The target, an amidoligase family protein from Paenibacillus: MAIGFRDLTFGVEIEFSGITREHAAQILVKVFGTTFARFGGWDNEEFHIPDPQDRIWKVEKDGSVDAARKEGNTVIPATDDYKCEMVSPILEYPDLPILLGVVEALKWSRNVARLLLRGIIGVQRVLPLRFLA

The starting binder, a 118-residue nanobody: QVQLVESGGGLVQPGGSLRLSCVASGFTDDISSTNWFRQAPGKEREFVAGVLQIGGFAYYADSVKGRFTVSRDDAKNTVYLQMNSLKPEDTGVYYCKRYDDSSGKPLWGQGTQVTVSS

A model of the two together, with the target as the first chain:
């Protein structure tokens, strides 16, 4: 049996600033209709947000993002709690609508800045493909 | 005040259909999803289906895919759950759930009973 693109699993990382990690977690809570659990210390807080299928989305600190916030129409430097990375769970092709909804919700926050999407496709980051083994 | 009200439950034979409604009122945010859960006697509430407010994407538990459809009517502030090909294991109280921004917590409706029995 041939394995098509729709049979693969993947993970997504979205790096951004403009809002705090807690604010981003609250956006995900609203999107999924769940709650979040808070982990880590003062400068290294991360948030775990279950989706409706109990898969965990994470919002954590990303050191590569330059912290920023918006003041009116101007983007200025901000504190480390504005260094955001959302990390998806292992996703399958039918999950794309959920991912798009999350991206759109982050964009609806007019304060989000420096948003960068990275996709990761492969067996090392996701469950192995049975037909390739 | 914020409120979720479910309706449309009832007694139906296996293979039958029901359409549930969840009417929302008093909510002030525009990004919160509405989700359906169900609870059989003696069991925990389990996720059934939901629809994102942004984009309108629907998602389903594996046990109901292909049989249930969620939709919404924004003019009526209502989310629907169309249940087809019902099985006895679908029996339970069906709740809708939505994040309530004013309280900072999820809000549950009172529930509507669905019974699938011959």
């Amino acid at each position: 049996m041939a394995i098509g693109f729709r049979d693969l699993t993947f993970g997504v990382e979205i790096e951004f600033s403009g809002i705090t990690r807690e604010h981003a977690a609250q956006i995900l809570v609203k999107v999924f209709g769940t709650t979040f659990a808070r982990f880590g210390g003062w400068d290294n807080e991360e948030f775990h947000i279950p989706d409706p299928q109990d898969r965990i989305w994470k919002v954590e600190k990303d050191g590569s993002v330059d912290a920023a916030r918006k003041e009116g129409n101007t983007v200025i430097p901000a504190t480390d709690d504005y260094k955001c990375e959302m990390v998806s769970p292992i996703l399958e092709y039918p999950d794309l609508p959920i991912l798009l909804g999350v991206v759109e919700a982050l964009k609806w926050s007019r304060n989000v800045a420096r948003l960068l999407l990275r996709g990761i496709i492969g067996v090392q980051r996701v469950l192995p493909l049975r037909f390739l083994a | 005040q914020v409120q979720l009200v479910e309706s449309g439950g009832g007694l139906v034979q296996p293979g039958g259909s029901l359409r549930l409604s969840c009417v929302a009122s008093g909510f002030t945010d525009d990004i919160s999803s509405t989700n359906w859960f169900r609870q059989a006697p003696g069991k925990e509430r389990e996720f059934v289906a939901g629809v994102l407010q942004i984009g309108g994407f629907a998602y389903y538990a594996d046990s109901v895919k292909g049989r249930f459809t969620v939709s919404r009517d924004d003019a009526k502030n209502t989310v629907y759950l169309q249940m087809n090909s019902l099985k006895p294991e679908d029996t339970g109280v069906y709740y809708c759930k939505r994040y309530d921004d004013s309280s900072g917590k999820p809000l549950w409706g009172q529930g509507t009973q669905v019974t699938v029995s011959s």

The site is largely helical, spanning target residues 26–32 and 94–108, with loop residues Gly33 to Thr35, Pro52 and Gln53 alongside. Numbering runs sequentially along each chain, not by an antibody scheme. All complexes here are modelled, and the binding outcomes drawn from them are predictions, not measurements.

Q: What does D101R, a charge reversal in CDR3, do?

A: It is predicted to be harmful. Binder Asp101 packs against target Lys30 and forms a salt bridge with it, whereas the mutant cannot be placed reliably. Arginine presumably trades attraction for repulsion.

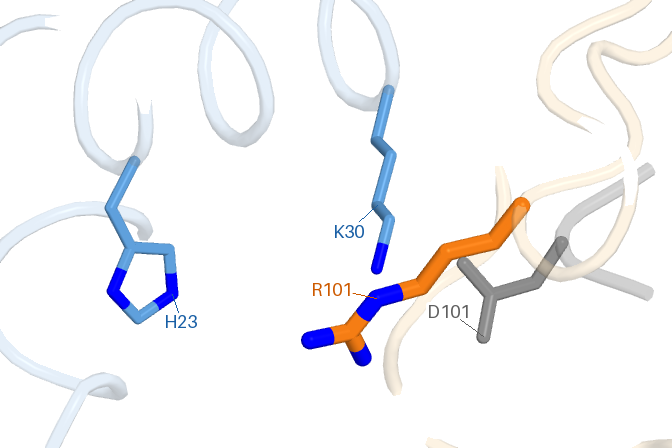
D101R overlaid on the parent's pose near target His23 and Lys30, with the old side chain gray, the new one orange and target residues blue. Here and below, any dashes link polar atoms that lie close in one sampled model; the discussion ignores those that don't recur across predictions.

Q: How does F57V in CDR2 fare?

A: It is predicted to be harmless. The binder's Phe57 covers target Pro97, Leu100 and Gly101. Valine reaches only Pro97, and binder Tyr59 loses target Ile98, yet these losses carry no evident cost here. The parent sequence stays.

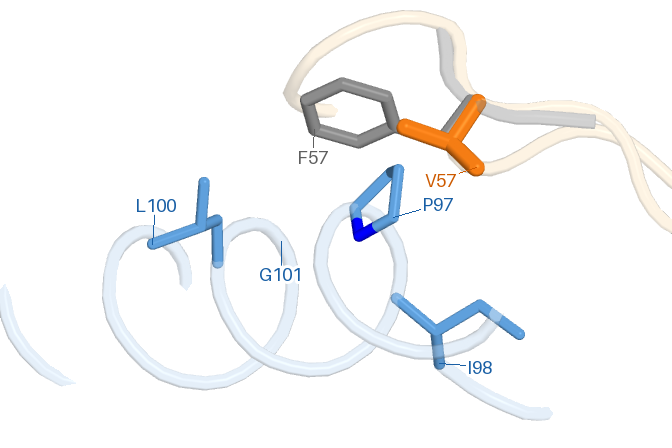
F57V with target Pro97, Ile98, Leu100 and Gly101.

Q: What follows from removing a CDR3 hydroxyl with S103A?

A: The modelled interaction gets much stronger. Neither serine nor alanine steadily touches the target, but nearby binder Pro106 gains contacts with target Gly33 and Thr34. The loop may settle differently, an indirect effect. This mutant becomes the parent sequence.

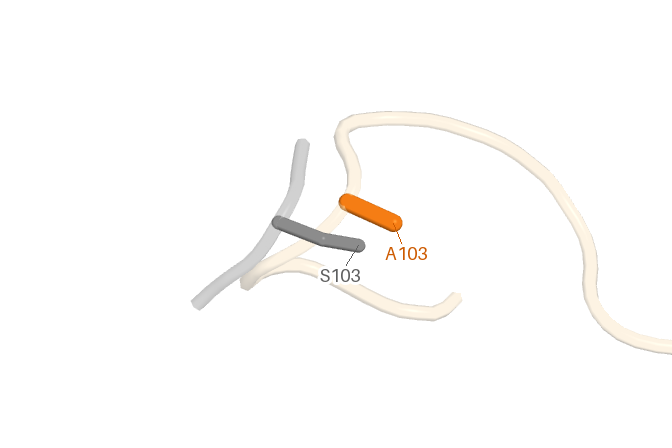
S103A, with no target residue close enough to be drawn.

Q: Does the isomeric swap L52I in CDR2 matter?

A: It is predicted to boost binding. Leucine touches only target Gly101, while isoleucine also reaches Val31 and Ile98, suggesting a better fit to this nonpolar patch. Binder Phe57 gains target Glu104, and binder Asp101 stops packing on target Lys30 but keeps the salt bridge. L52I joins the parent sequence.

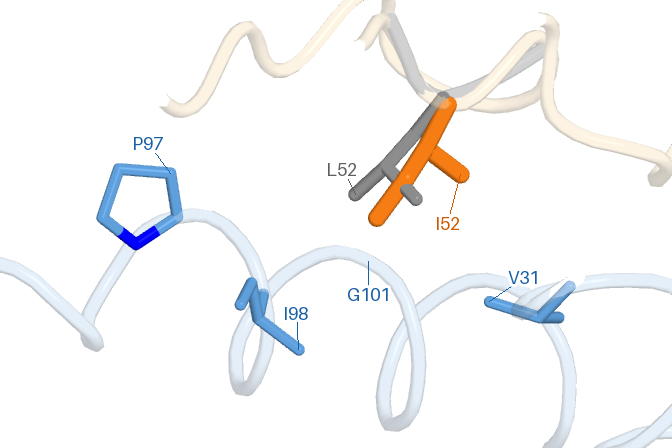
L52I with target Val31, Pro97, Ile98 and Gly101.

Q: What about S33Q+F57H, in CDR1 and CDR2?

A: The pair is computed to be highly unfavorable, and no trustworthy pose emerges. In the parent, binder Ser33 hydrogen-bonds to the backbone of target Lys30 and Val31. Glutamine may crowd that spot, and histidine may suit the largely nonpolar surface under Phe57 poorly, but their effects cannot be separated.

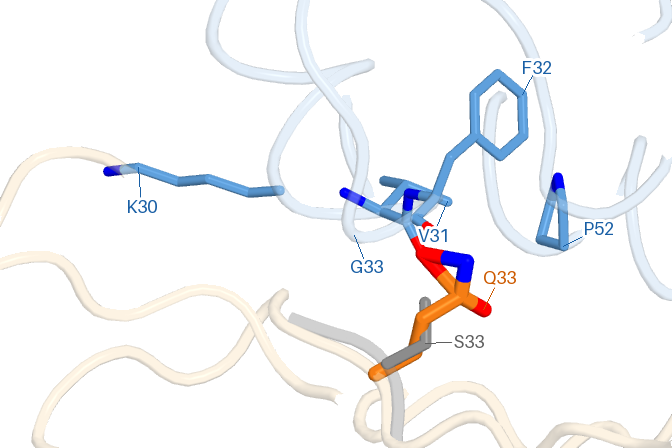
S33Q with target Lys30, Val31, Phe32, Gly33 and Pro52.

Q: What happens when two CDR2 side chains shrink in I54V+F57V?

A: The modelled interaction gets much weaker. Binder position 54 keeps target Glu104 but loses Ala105 and Trp108. Position 57 keeps target Pro97 and gains Ile98, but gives up Leu100, Gly101 and Glu104. Binder Phe47, Ile52 and Pro106 also shed contacts. Together, the valines seem too short to cover this helix.

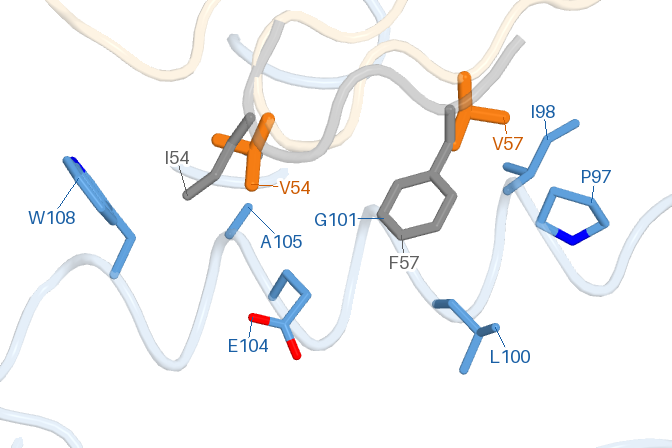
I54V+F57V with target Pro97, Ile98, Leu100, Gly101, Glu104, Ala105 and Trp108.

Q: What is the effect of Y99I in CDR3?

A: It is predicted to diminish binding sharply. Binder Tyr99 hydrogen-bonds to target Gln26 and lies against Val29 and Lys30. Isoleucine touches only target Gly33, and binder Pro106 loses target Thr34. It probably lacks the reach of the ring and its hydroxyl.

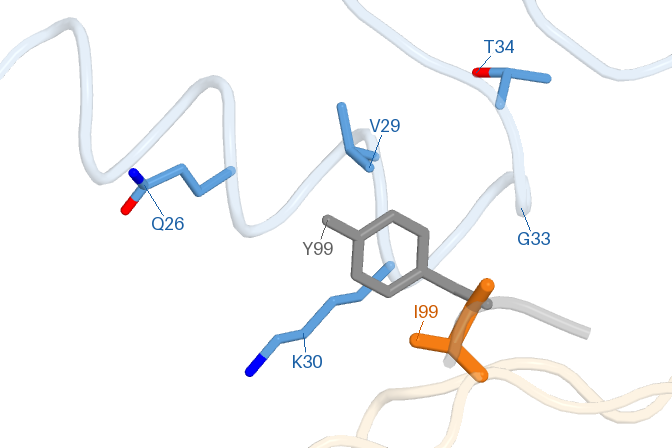
Y99I with target Gln26, Val29, Lys30, Gly33 and Thr34.

Q: How does a large aromatic do in CDR3, with D101W?

A: It is computed to be unfavorable. Tryptophan rests on target Gln26 and Lys30, and binder Ser32 gains contact with that lysine, but the salt bridge disappears. Added packing apparently does not replace the charge pair.

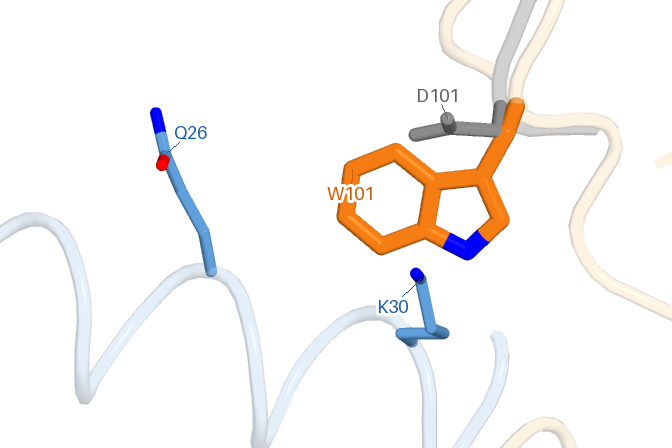
D101W with target Gln26 and Lys30.

Q: And an aromatic in CDR1, with I31F?

A: The modelled interaction gets weaker. Like binder Ile31, phenylalanine touches target Ile27 and Lys30, and it adds Trp108. The contacts do not explain the decline.

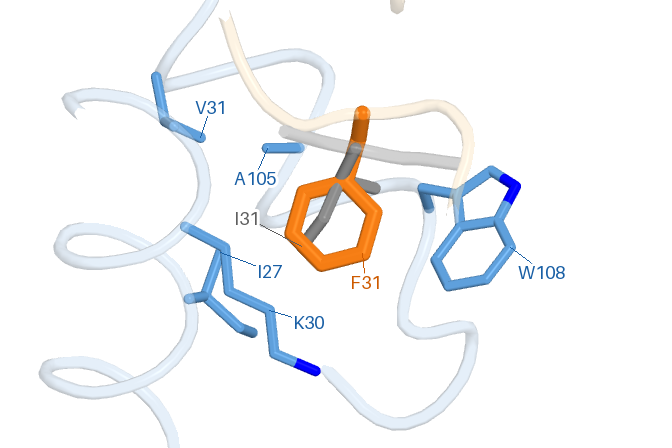
I31F with target Ile27, Lys30, Val31, Ala105 and Trp108.

Q: What does I52K+Y99F bring?

A: It is predicted to be very harmful, and the mutant has no dependable pose. Lysine puts a charge where binder Ile52 meets target Val31, Ile98 and Gly101, while phenylalanine lacks the hydroxyl available to bond with target Gln26. Either substitution, or both, could be responsible.

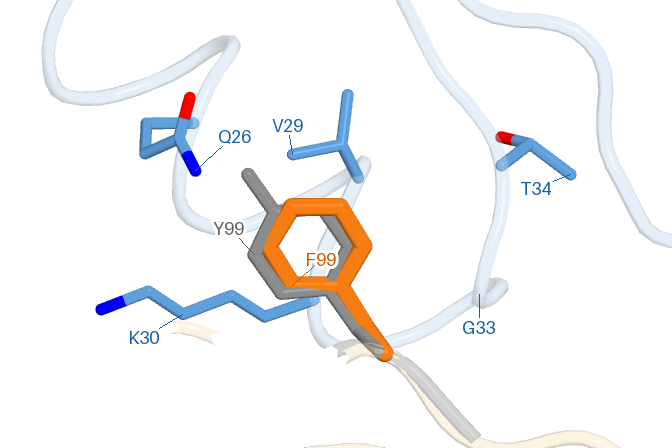
Y99F overlaid on the parent's pose, with target Gln26, Val29, Lys30, Gly33 and Thr34.

Q: What does S33R do on its own?

A: It is predicted to diminish binding greatly, again leaving the pose uncertain. Binder Ser33 sits right against the target's backbone at Lys30 and Val31. Arginine, like the earlier glutamine, is probably too long, and it brings a positive charge near the lysine.

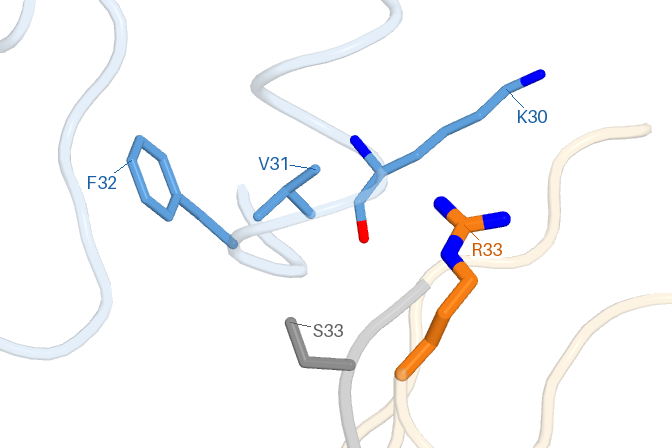
S33R overlaid on the parent's pose, with target Lys30, Val31 and Phe32.

Q: How does F57V fare now that the parent sequence carries S103A+L52I?

A: This time it is computed to be unfavorable. Valine again holds only target Pro97, but now Glu104 is lost along with Leu100 and Gly101. Binder Ile31, Phe47 and Ile52 also lose target Ile27, Gln53 and Gly101, respectively. The ring's value seems to depend on its surroundings. The drop is smaller than with I54V+F57V, suggesting that binder Ile54 contributes too.

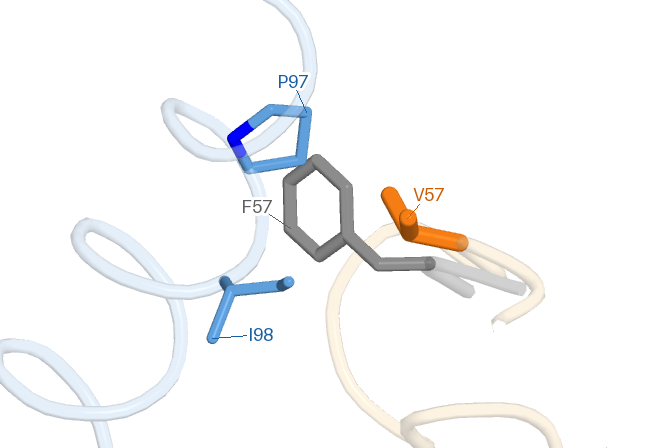
F57V, with the parent laid onto the mutant's pose beside target Pro97 and Ile98.

Q: What comes of I31E+I52F?

A: The pair is predicted to be harmless, with no clear gain. Glutamate exchanges packing on target Ile27 and Lys30 for a salt bridge to Lys30, and binder Asp101 regains packing on that lysine. Phenylalanine keeps target Val31, Ile98 and Gly101. Both may be tolerated, or their effects may cancel. The parent sequence stays.

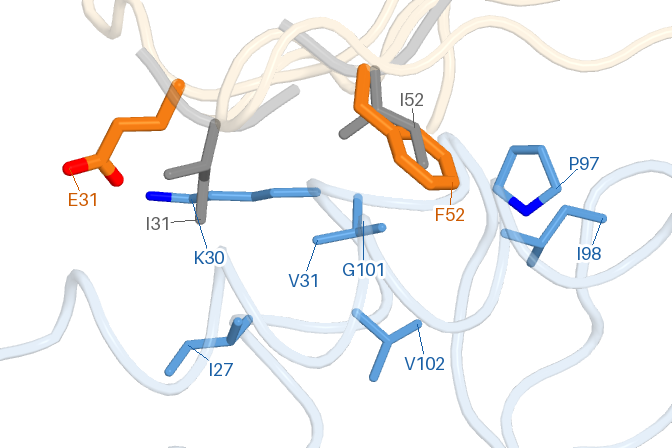
I31E+I52F with target Ile27, Lys30, Val31, Pro97, Ile98, Gly101 and Val102.

Q: What about S33G+A58T, in CDR1 and CDR2?

A: It is predicted to be helpful. Glycine keeps the backbone-to-backbone hydrogen bond with target Lys30 but loses the bond to Val31. Threonine, like alanine before it, only grazes target Pro97. These contacts do not account for the gain, and neither substitution can be credited alone. Both enter the parent sequence.

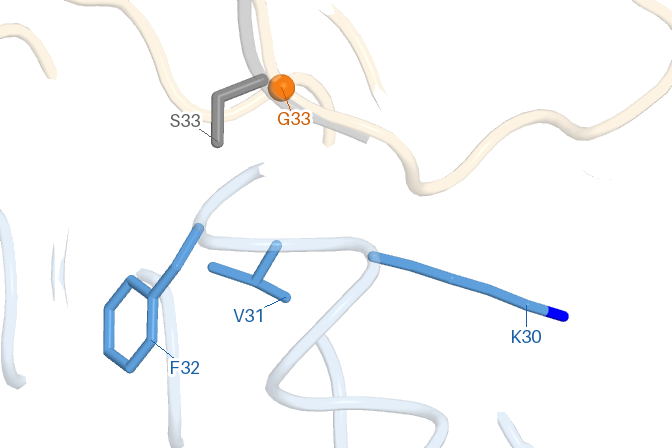
S33G with target Lys30, Val31 and Phe32.

Q: What does lengthening the CDR3 acid with D101E do?

A: The modelled interaction is essentially unchanged. Glutamate keeps the salt bridge to target Lys30 and adds packing against it. Taken with arginine and tryptophan, this suggests that negative charge matters more here than length. Aspartate is retained.

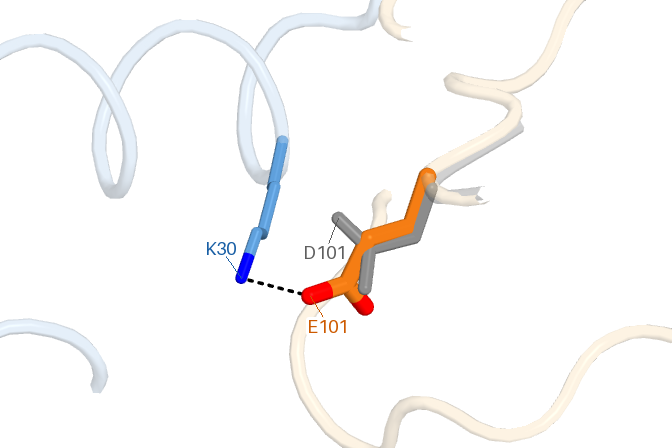
D101E with target Lys30.

The best design carries S33G+L52I+A58T+S103A. It has a confidently modelled interface and is predicted to bind far more strongly than the starting nanobody.

Its sequence is: QVQLVESGGGLVQPGGSLRLSCVASGFTDDISGTNWFRQAPGKEREFVAGVIQIGGFTYYADSVKGRFTVSRDDAKNTVYLQMNSLKPEDTGVYYCKRYDDSAGKPLWGQGTQVTVSS

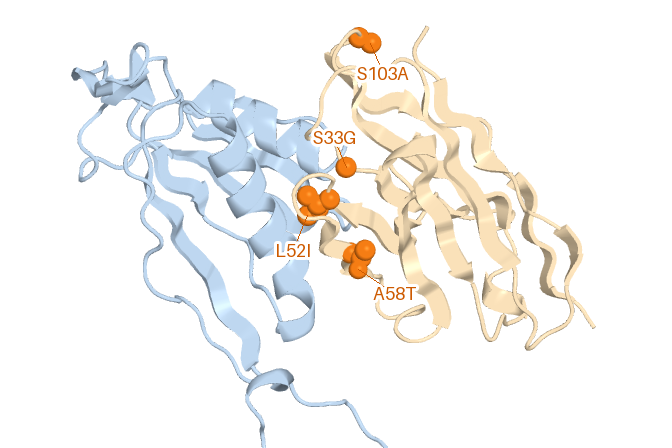
The whole final complex, with the target pale blue, the binder pale orange and side chains that differ from the start as orange spheres.

So what does this target want? Along its helix from Pro97 to Trp108, the predictions favor substantial nonpolar side chains: the binder's Ile52, Ile54 and Phe57. Around target Lys30, they favor an acid at binder position 101, a very small residue at 33, and tyrosine at 99, which packs on target Val29 and Lys30 although its Gln26 bond is absent from the final model. They also favor alanine over serine at binder position 103, perhaps because it helps Pro106 meet the target's loop. Throughout, from starting to final design, binder Asn35 and Lys97 bond to the target's backbone, while Phe47 and Tyr59 cover target Pro52, though none of these four was varied.

The predictions argue against long side chains at binder position 33, arginine or tryptophan at 101, isoleucine at 99, phenylalanine at 31, trimming the CDR2 hydrophobes and, less certainly, a charge at 52.